Engineer: The target is a MarR family transcriptional regulator from Bacillota: MSDLKFKEINLQKGQFTFLTRICENQGTNQIDLSNLLKVDKTTTTKAIQKLIEAGYIEKKRDDIDKRMWRLYPKEKALKTYTFIIEEENRNIQACINNFSEEEKKLVSKLIKKMRKNIENDWKEIKNF

The starting antibody Fv is: VH: DVQLVESGGGLVQPGGSRKLSCAASGFTFSKQSMHWVRQAPEMGLEWVAYIDDTGNIKYYGDTVKGRFTISRDNPKNTLFLQMTSLRSEDTAMYYCARHDKTEDEKIGEPAYWGQGTSVTVSS VL: NIMLTQSPSSLAVSAGERVTMSCKSTQSLFDSDDKKNDLAWYQQKPGQSPKLLIYWASTRFSGVPDRFTGSGSGTDFTLTINSVQPEDLAVYYCHQRYRGRTFGGGTKLEIK

Structure prediction before any mutation:
């Protein structure tokens, strides 16, 4: 029962992770995206297909190498990305209210480390 | 009225370097992919390089890979070709060209060309 | 790499004559996803830069006279000038963009 709940959360979180990286790296391809997120090619392909079907991203042939497909966010993805970033910024400001400048620098460094660690863990727990 | 004006050519010694410029006007430069194409004296055309509208995606012909770098300055509407380790075989007229008919009419061809700038690599 | 072979390398005709020139590719240029042939024709008049004439094997670019006709598919392509005019004196190049970008060696057209 808990494994099914973690699967559902992991799948939802995994989709948004791919979405945000595509918004940040417009014109990327599956290989580079898989390497950036440290996720296998099959999982990456499935995530990309789900985002295409949901209308978040589109796939276009490269101008020069027609064997390569490049990934671009559609307006729906850009709006969702903006909302996510604004919510993250608001939560961070609320959490660090009354912090000293030294404390803000340290927290920013530690949050970046936490995000990196969590990205790796999502791949390892996705089958739970 | 698409206009493309190349500059920066001239005489250079083997092993030397040269940076070509292409000034663009009459269209939204930052939304258009660009090419460099060259033609040696009394010879055919050779594709040299491509750069996408953002400047992040670049491709080169096999004969110039590792020696030439394409770049762009979108605020200044300018395309560049940085050439290094020049050889006599690089002697040519260098053309810049705009990719496609318009940003929305994707034909996949260098459709609008400048008049070229001449580069001569000689001792 | 895809090579393009143009023939003849040069020819001379009288004004008003019909001219046909060939471009042959070592691989098919037909893109099954786009349903188009990735072959174009360019005209270069003496002292001028190249000008796009035909793209997708048979589609005339803006401002190109009706006397210019592109045809062919796969590996074999033809440019036809129905009634040659004195101003058609040029070198004609085919160009492929199916994989990489390659120009043919050109066909020089002279008017007698």
């Amino acid at each position: 029962m808990s494994d099914l709940k973690f699967k559902e959360i992991n799948l939802q979180k995994g989709q948004f992770t791919f979405l945000t990286r595509i918004c940040e790296n417009q014109g990327t391809n599956q290989i580079d995206l898989s390497n950036l997120l440290k996720v296998d090619k099959t999982t990456t392909t499935k995530a990309i297909q789900k985002l295409i079907e949901a209308g978040y991203i589109e796939k276009k042939r490269d101008d020069i190498d027609k064997r390569m497909w490049r990934l671009y966010p559609k307006e729906k993805a850009l709006k969702t990305y903006t909302f996510i970033i604004e919510e993250e910024n608001r939560n961070i400001q609320a959490c660090i209210n009354n912090f000293s400048e030294e404390e803000k620098k340290l927290v920013s460094k530690l949050i970046k480390k936490m995000r990196k660690n969590i990205e790796n863990d999502w791949k390892e727990i996705k089958n739970f | 009225d698409v206009q493309l004006v190349e500059s920066g050519g001239g005489l250079v010694q083997p092993g030397g370097s040269r940076k070509l410029s292409c000034a663009a006007s009459g269209f939204t430069f930052s939304k258009q992919s660009m090419h460099w194409v060259r033609q040696a004296p009394e010879m055919g055309l050779e594709w040299v390089a491509y750069i996408d509208d953002t400047g992040n995606i670049k491709y080169y012909g096999d004969t110039v890979k590792g020696r030439f770098t394409i770049s762009r300055d979108n605020p200044k509407n300018t395309l560049f070709l940085q050439m290094t380790s020049l050889r006599s075989e690089d002697t040519a007229m260098y053309y810049c060209a705009r990719h496609d008919k318009t940003e929305d009419e994707k034909i996949g061809e260098p459709a609008y060309w400048g008049q070229g700038t001449s580069v001569t690599v000689s001792s | 790499n895809i090579m393009l072979t143009q023939s003849p390398s040069s020819l001379a005709v009288s004004a008003g004559e019909r001219v046909t020139m060939s471009c042959k590719s070592t691989q098919s240029l037909f893109d099954s996803d786009d349903k188009k042939n990735d072959l174009a024709w360019y005209q270069q008049k003496p002292g001028q830069s190249p000008k796009l004439l035909i793209y997708w094997a048979s589609t005339r670019f803006s401002g190109v006279p009706d006397r210019f006709t592109g045809s062919g598919s796969g590996t074999d392509f033809t440019l036809t000038i129905n009634s040659v005019q004195p101003e058609d004196l040029a070198v004609y190049y085919c160009h492929q963009r199916y994989r990489g970008r390659t120009f043919g060696g050109g066909t020089k057209l002279e008017i007698k």

Analyst: Every structure and change in binding discussed here is predicted, not measured.

Engineer: Numbering each chain sequentially, with H: and L: marking the antibody's heavy and light chains, would L:D38L be expected to bind better or worse?

Analyst: Far worse than the start, by prediction. L:Asp38 in CDR-L1 forms a salt bridge with target Lys66. Leucine cannot, but the variant has no reliable pose, so the cause remains uncertain.

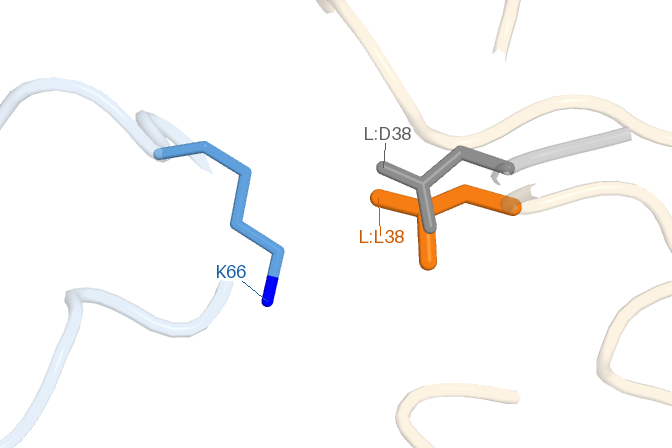
L:D38L beside target Lys66, with the old side chain gray, the new one orange and target residues blue. Only one of the repeated predictions is pictured each time, with dashes for its possible hydrogen bonds; the text follows the consensus of the predictions, so the two can differ.

Engineer: Could H:I57S, L:D38S and L:R99D together weaken the interaction?

Analyst: Yes, severe weakening is predicted. Originally, H:Ile57 rests against target Arg70, L:Asp38 pairs with Lys66, and L:Arg99 lies against Arg67. The variant cannot be placed confidently, and no single mutation can be blamed.

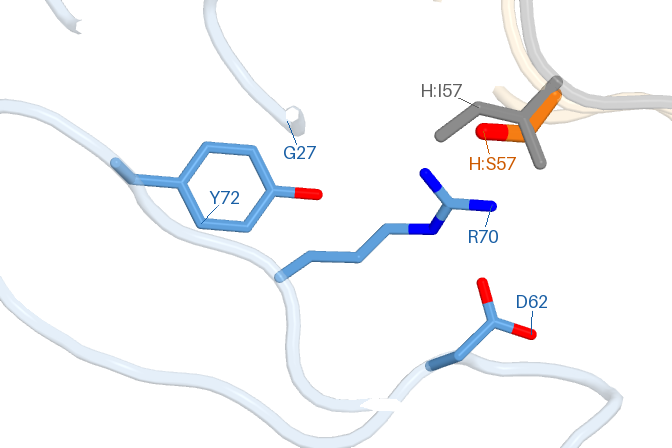
H:I57S overlaid on the earlier pose, near target Gly27, Asp62, Arg70 and Tyr72.

Engineer: Predict how H:I57G, L:D34N and L:Y98F affect complex formation.

Analyst: It is predicted to be strongly disfavoured. Glycine removes the side chain meeting target Arg70, and asparagine neutralises a salt-bridge partner of Lys66, which L:Tyr98 only grazes. No dependable structure shows which change matters.

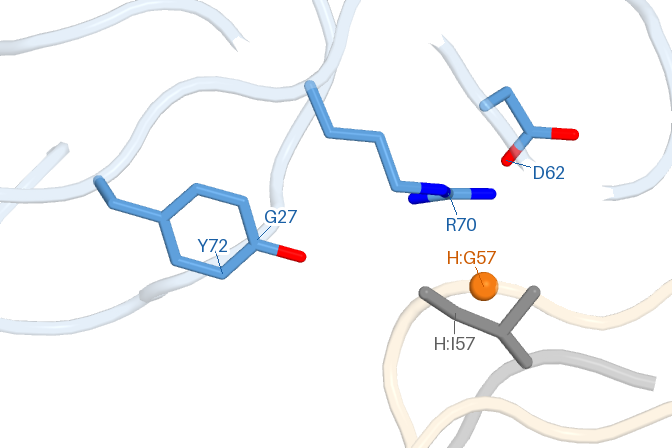
H:I57G with target Gly27, Asp62, Arg70 and Tyr72.

Engineer: Would a variant with H:Y50L, H:Y59D and L:R99Y fare better or worse?

Analyst: Predicted binding is far worse, with no trustworthy pose. In CDR-H2, H:Tyr50 hydrogen-bonds to target Asp63, H:Tyr59 to Asp62 and Arg70, and both touch Ile64. Losing those rings plausibly hurts, though the replacement beside target Arg67 may contribute.

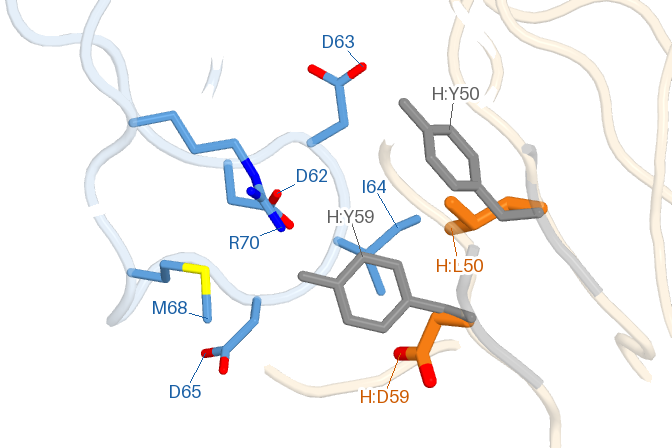
H:Y59D and H:Y50L overlaid on the earlier pose, near target Asp62, Asp63, Ile64 and Arg70.

Engineer: Could H:I57V, H:H99E and L:R99S weaken the interaction?

Analyst: Yes, a large loss is expected. The original residues contact target Arg70, Asp63 and Arg67, respectively. Glutamate in CDR-H3 might repel Asp63, but the new arrangement is unresolved and that mutation is not isolated.

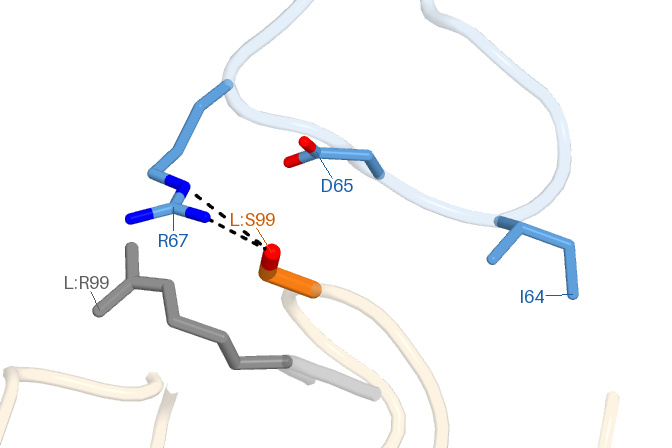
L:R99S with target Ile64, Asp65 and Arg67.

Engineer: What does H:Y50F do to complex formation?

Analyst: It is predicted to leave it about the same, so the start remains the current lead. Phenylalanine still meets target Asp63 and Ile64 but lacks the hydrogen bond, and L:Arg99 loses its packing against Arg67. The hydroxyl appears dispensable.

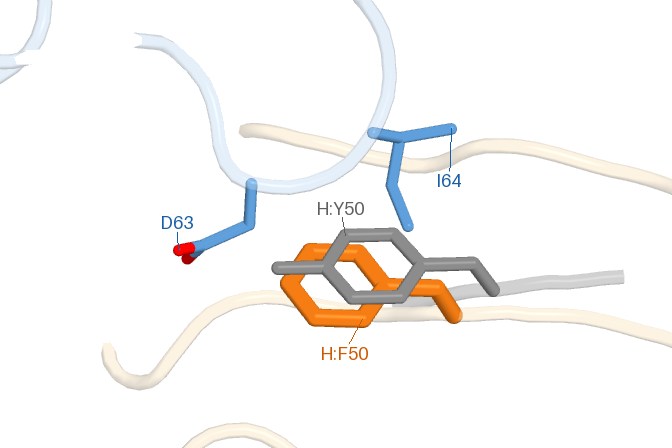
H:Y50F with target Asp63 and Ile64.

Engineer: Would H:I57R do better or worse than the current lead?

Analyst: Far worse in predicted binding, with no credible placement. Isoleucine lies against target Arg70, so arginine probably brings a long, positive side chain too near another.

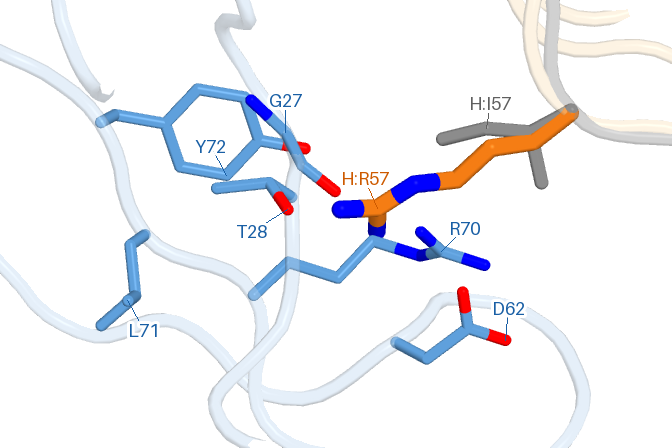
H:I57R overlaid on the earlier pose, near target Gly27, Asp62, Arg70 and Tyr72.

Engineer: Could H:I57V, L:D33E and L:R97S weaken the interaction?

Analyst: Unlikely; they are predicted to strengthen it, and this becomes the current lead. Valine keeps the target Arg70 contact and adds Gly27. L:Glu33 rests against Arg61 where aspartate made a salt bridge. L:Ser97 in CDR-L3 only brushes Lys66, possibly relieving the arginine's repulsion.

Elsewhere, hydrogen bonds appear from H:Asp52 to target Tyr72, from H:Asn56 to the Gln26 backbone, and between the L:Gly100 and Ile64 backbones, while L:Asp34 loses its bridge to Lys66. The credit belongs to the combination.

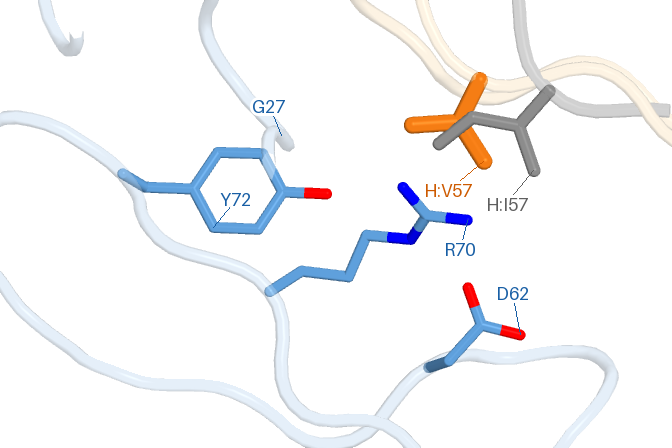
H:I57V with target Gly27, Asp62, Arg70 and Tyr72.

Engineer: With those three carried forward, predict the effect of H:Y50W.

Analyst: Complex formation is predicted to be disfavoured. Tryptophan still touches target Asp63 and Ile64, without the hydrogen bond, but H:His99 loses its packing against Asp63 and L:Asp38 against Lys66. The larger ring may disturb the surrounding fit.

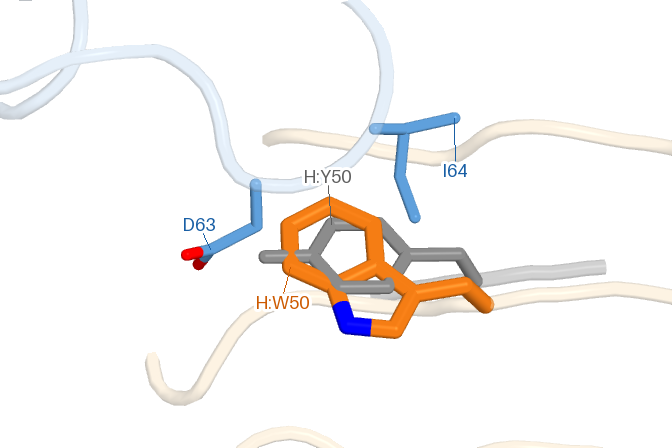
H:Y50W with target Asp63 and Ile64.

Engineer: Would H:Y50W with H:Y59L and L:D34L be better or worse than the current lead?

Analyst: Computed binding is far worse, and no convincing pose emerges. The mutations remove both tyrosines gripping the target's Asp62–Ile64 stretch, plus the L:Asp34 charge, now paired with Arg61. Their individual costs cannot be separated.

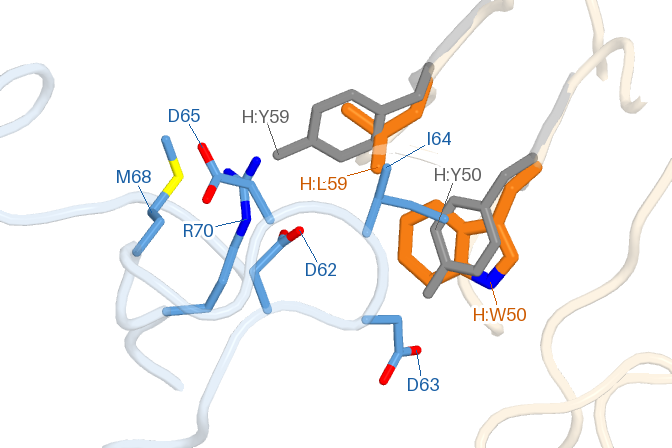
H:Y59L and H:Y50W overlaid on the earlier pose, near target Asp62, Asp63, Ile64 and Arg70.

Engineer: Could H:H35Y, H:Y59D and L:D31Q weaken the interaction?

Analyst: Yes, greatly, according to the prediction. H:His35 in CDR-H1 grazes target Ile64, while tyrosine finds no stable contact. H:Asp59 keeps only Ile64, losing the hydrogen bonds to Asp62 and Arg70; an acid probably suits this acidic loop poorly. L:Gln31 trades the Arg61 salt bridge for contacts with Arg61 and Trp69 and a hydrogen bond to the Lys66 backbone. H:Asn56 also loses its Gln26 bond.

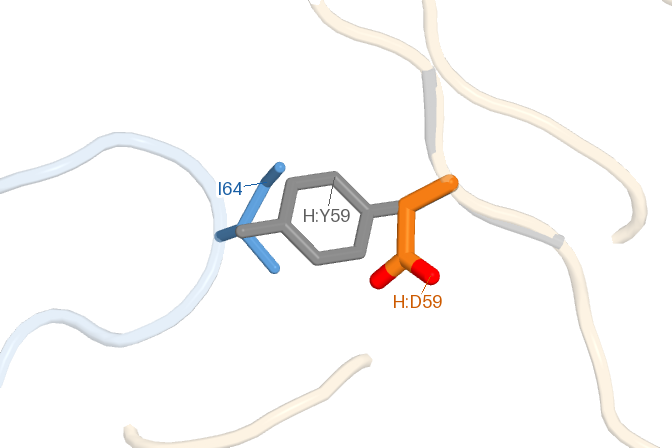
H:Y59D near target Ile64, with the old binder overlaid on the new pose.

Engineer: Predict the outcome of L:D38W.

Analyst: Complex formation is predicted to be essentially unaffected, so aspartate stays. Tryptophan lies against target Lys66 without the salt bridge, and L:Glu33 leaves Arg61. New contacts may compensate: H:His99 hydrogen-bonds to Asp63, while L:Tyr98 and the L:Ser97 backbone engage Lys66.

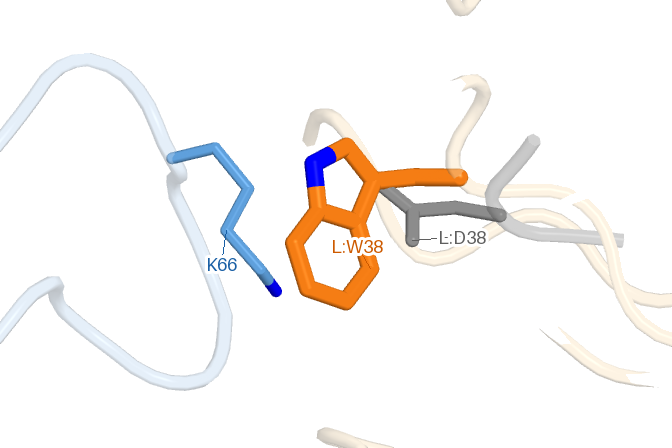
L:D38W with target Lys66.

Engineer: Would H:Y59D, L:D31K and L:R101I fare better or worse?

Analyst: Expected binding is far worse, with the geometry undetermined. Besides removing H:Tyr59, this reverses a charge paired with target Arg61 and replaces L:Arg101, which touches Ile64 and hydrogen-bonds to the Asp63 backbone. Repulsion is one plausible contributor.

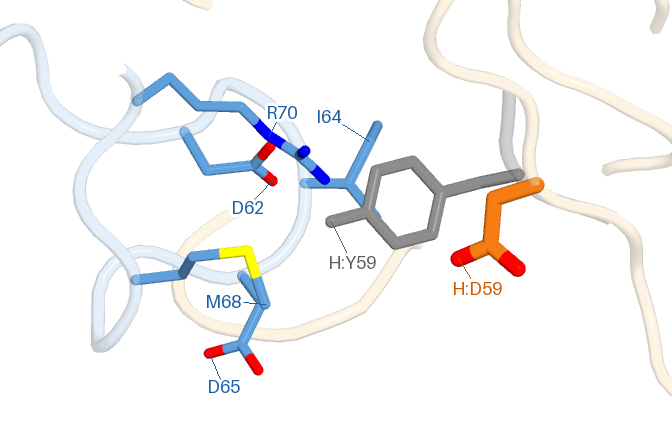
H:Y59D overlaid on the earlier pose, near target Asp62, Ile64, Asp65 and Arg70.

Engineer: Could H:Y50I weaken the interaction?

Analyst: Yes, the predicted loss is large. Isoleucine still contacts target Asp63 and Ile64, H:His99 takes over hydrogen bonding to Asp63, and L:Arg99 loses its Arg67 packing. Phenylalanine tolerates the same losses in the starting design, suggesting that the flat ring is what matters.

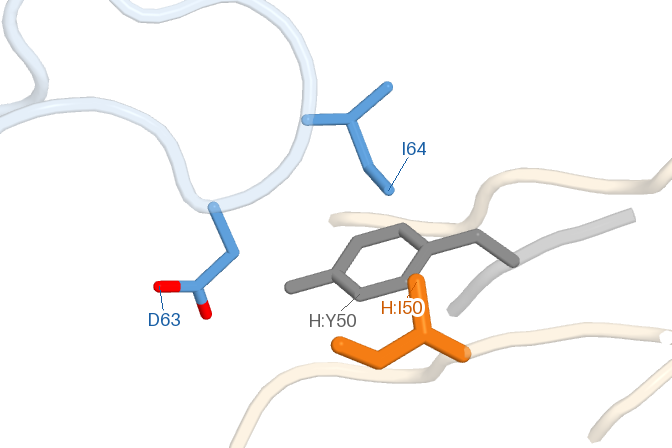
H:Y50I with target Asp63 and Ile64.

Engineer: How does L:D38E affect complex formation?

Analyst: Little change is predicted, and the current lead stands. Glutamate stays against target Lys66 but loses the salt bridge despite keeping the charge. L:Tyr98 gains packing against that lysine, perhaps offsetting the loss.

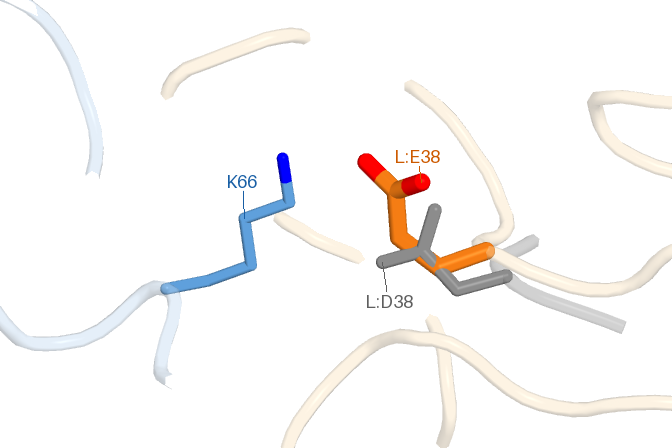
L:D38E with target Lys66.

Engineer: Would H:D53F be better or worse than the current lead?

Analyst: It is predicted to bind better and becomes the current lead. H:Asp53 in CDR-H2 has no lasting target contact, whereas phenylalanine settles against target Tyr72. Pairing the rings probably buries extra surface without sacrificing existing contacts.

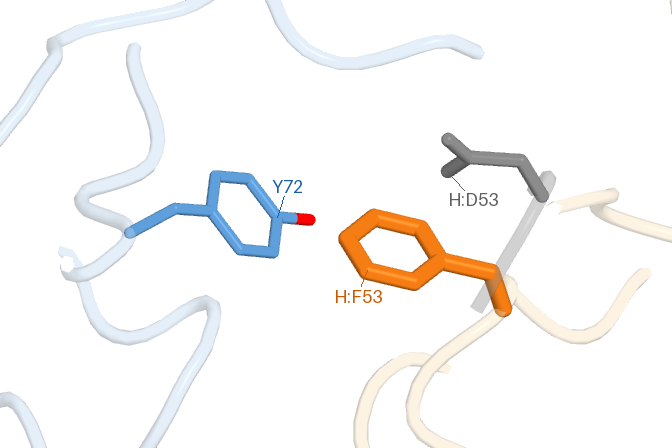
H:D53F with target Tyr72.

Engineer: On that background, could H:V57Y, L:D31S and L:D34A weaken the interaction?

Analyst: Yes, modelled binding falls sharply. Tyrosine retains target Gly27 and Arg70 and adds hydrogen bonds to the Gly27 and Thr28 backbones, but H:Asp52 and H:Thr54 lose Tyr72. Serine and alanine merely skim Arg61, giving up the bridges from L:Asp31 to Arg61 and Lys66 and from L:Asp34 to Arg61. A new bridge from L:Asp38 to Arg61 apparently cannot compensate.

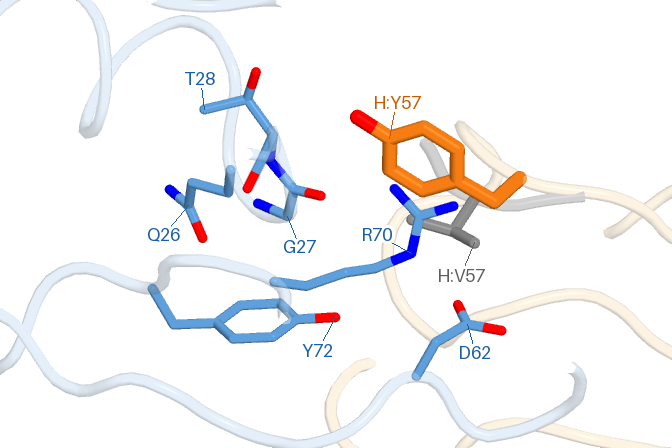
H:V57Y with target Gly27, Thr28, Arg70 and Tyr72.

Engineer: Which design is best overall?

Analyst: The one carrying H:D53F, H:I57V, L:D33E and L:R97S. It is predicted to bind far better than the start, with moderate confidence in its interface: VH: DVQLVESGGGLVQPGGSRKLSCAASGFTFSKQSMHWVRQAPEMGLEWVAYIDFTGNVKYYGDTVKGRFTISRDNPKNTLFLQMTSLRSEDTAMYYCARHDKTEDEKIGEPAYWGQGTSVTVSS VL: NIMLTQSPSSLAVSAGERVTMSCKSTQSLFDSEDKKNDLAWYQQKPGQSPKLLIYWASTRFSGVPDRFTGSGSGTDFTLTINSVQPEDLAVYYCHQSYRGRTFGGGTKLEIK

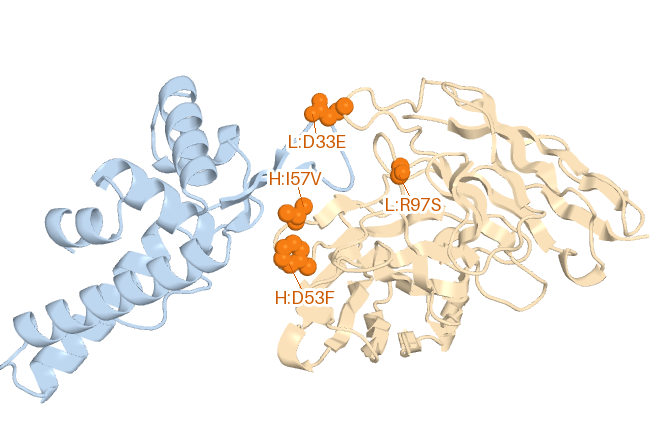
The final complex, with the target pale blue, the binder pale orange and side chains differing from the start as orange spheres.

Engineer: What does this target want from a binder?

Analyst: The predictions favour aromatic rings against its Asp62–Ile64 stretch: tyrosine or phenylalanine at H:50 and tyrosine at H:59, supported by H:His99 and L:Arg101. They also favour phenylalanine at H:53 against target Tyr72, and a compact hydrophobic residue at H:57 beside Arg70.

Facing target Arg61 and Lys66, they favour acids at L:31 and L:34 and a small neutral residue at L:97, though these preferences, like that at H:59, rest on combined mutations. L:38 accepts aspartate, glutamate or tryptophan in the improved background, so its salt bridge seems optional there.

The predictions argue against isoleucine or tryptophan at H:50, arginine at H:57 and, at least in the starting background, leucine at L:38. More tentatively, they discourage placing acids beside the target's Asp62 and Asp63.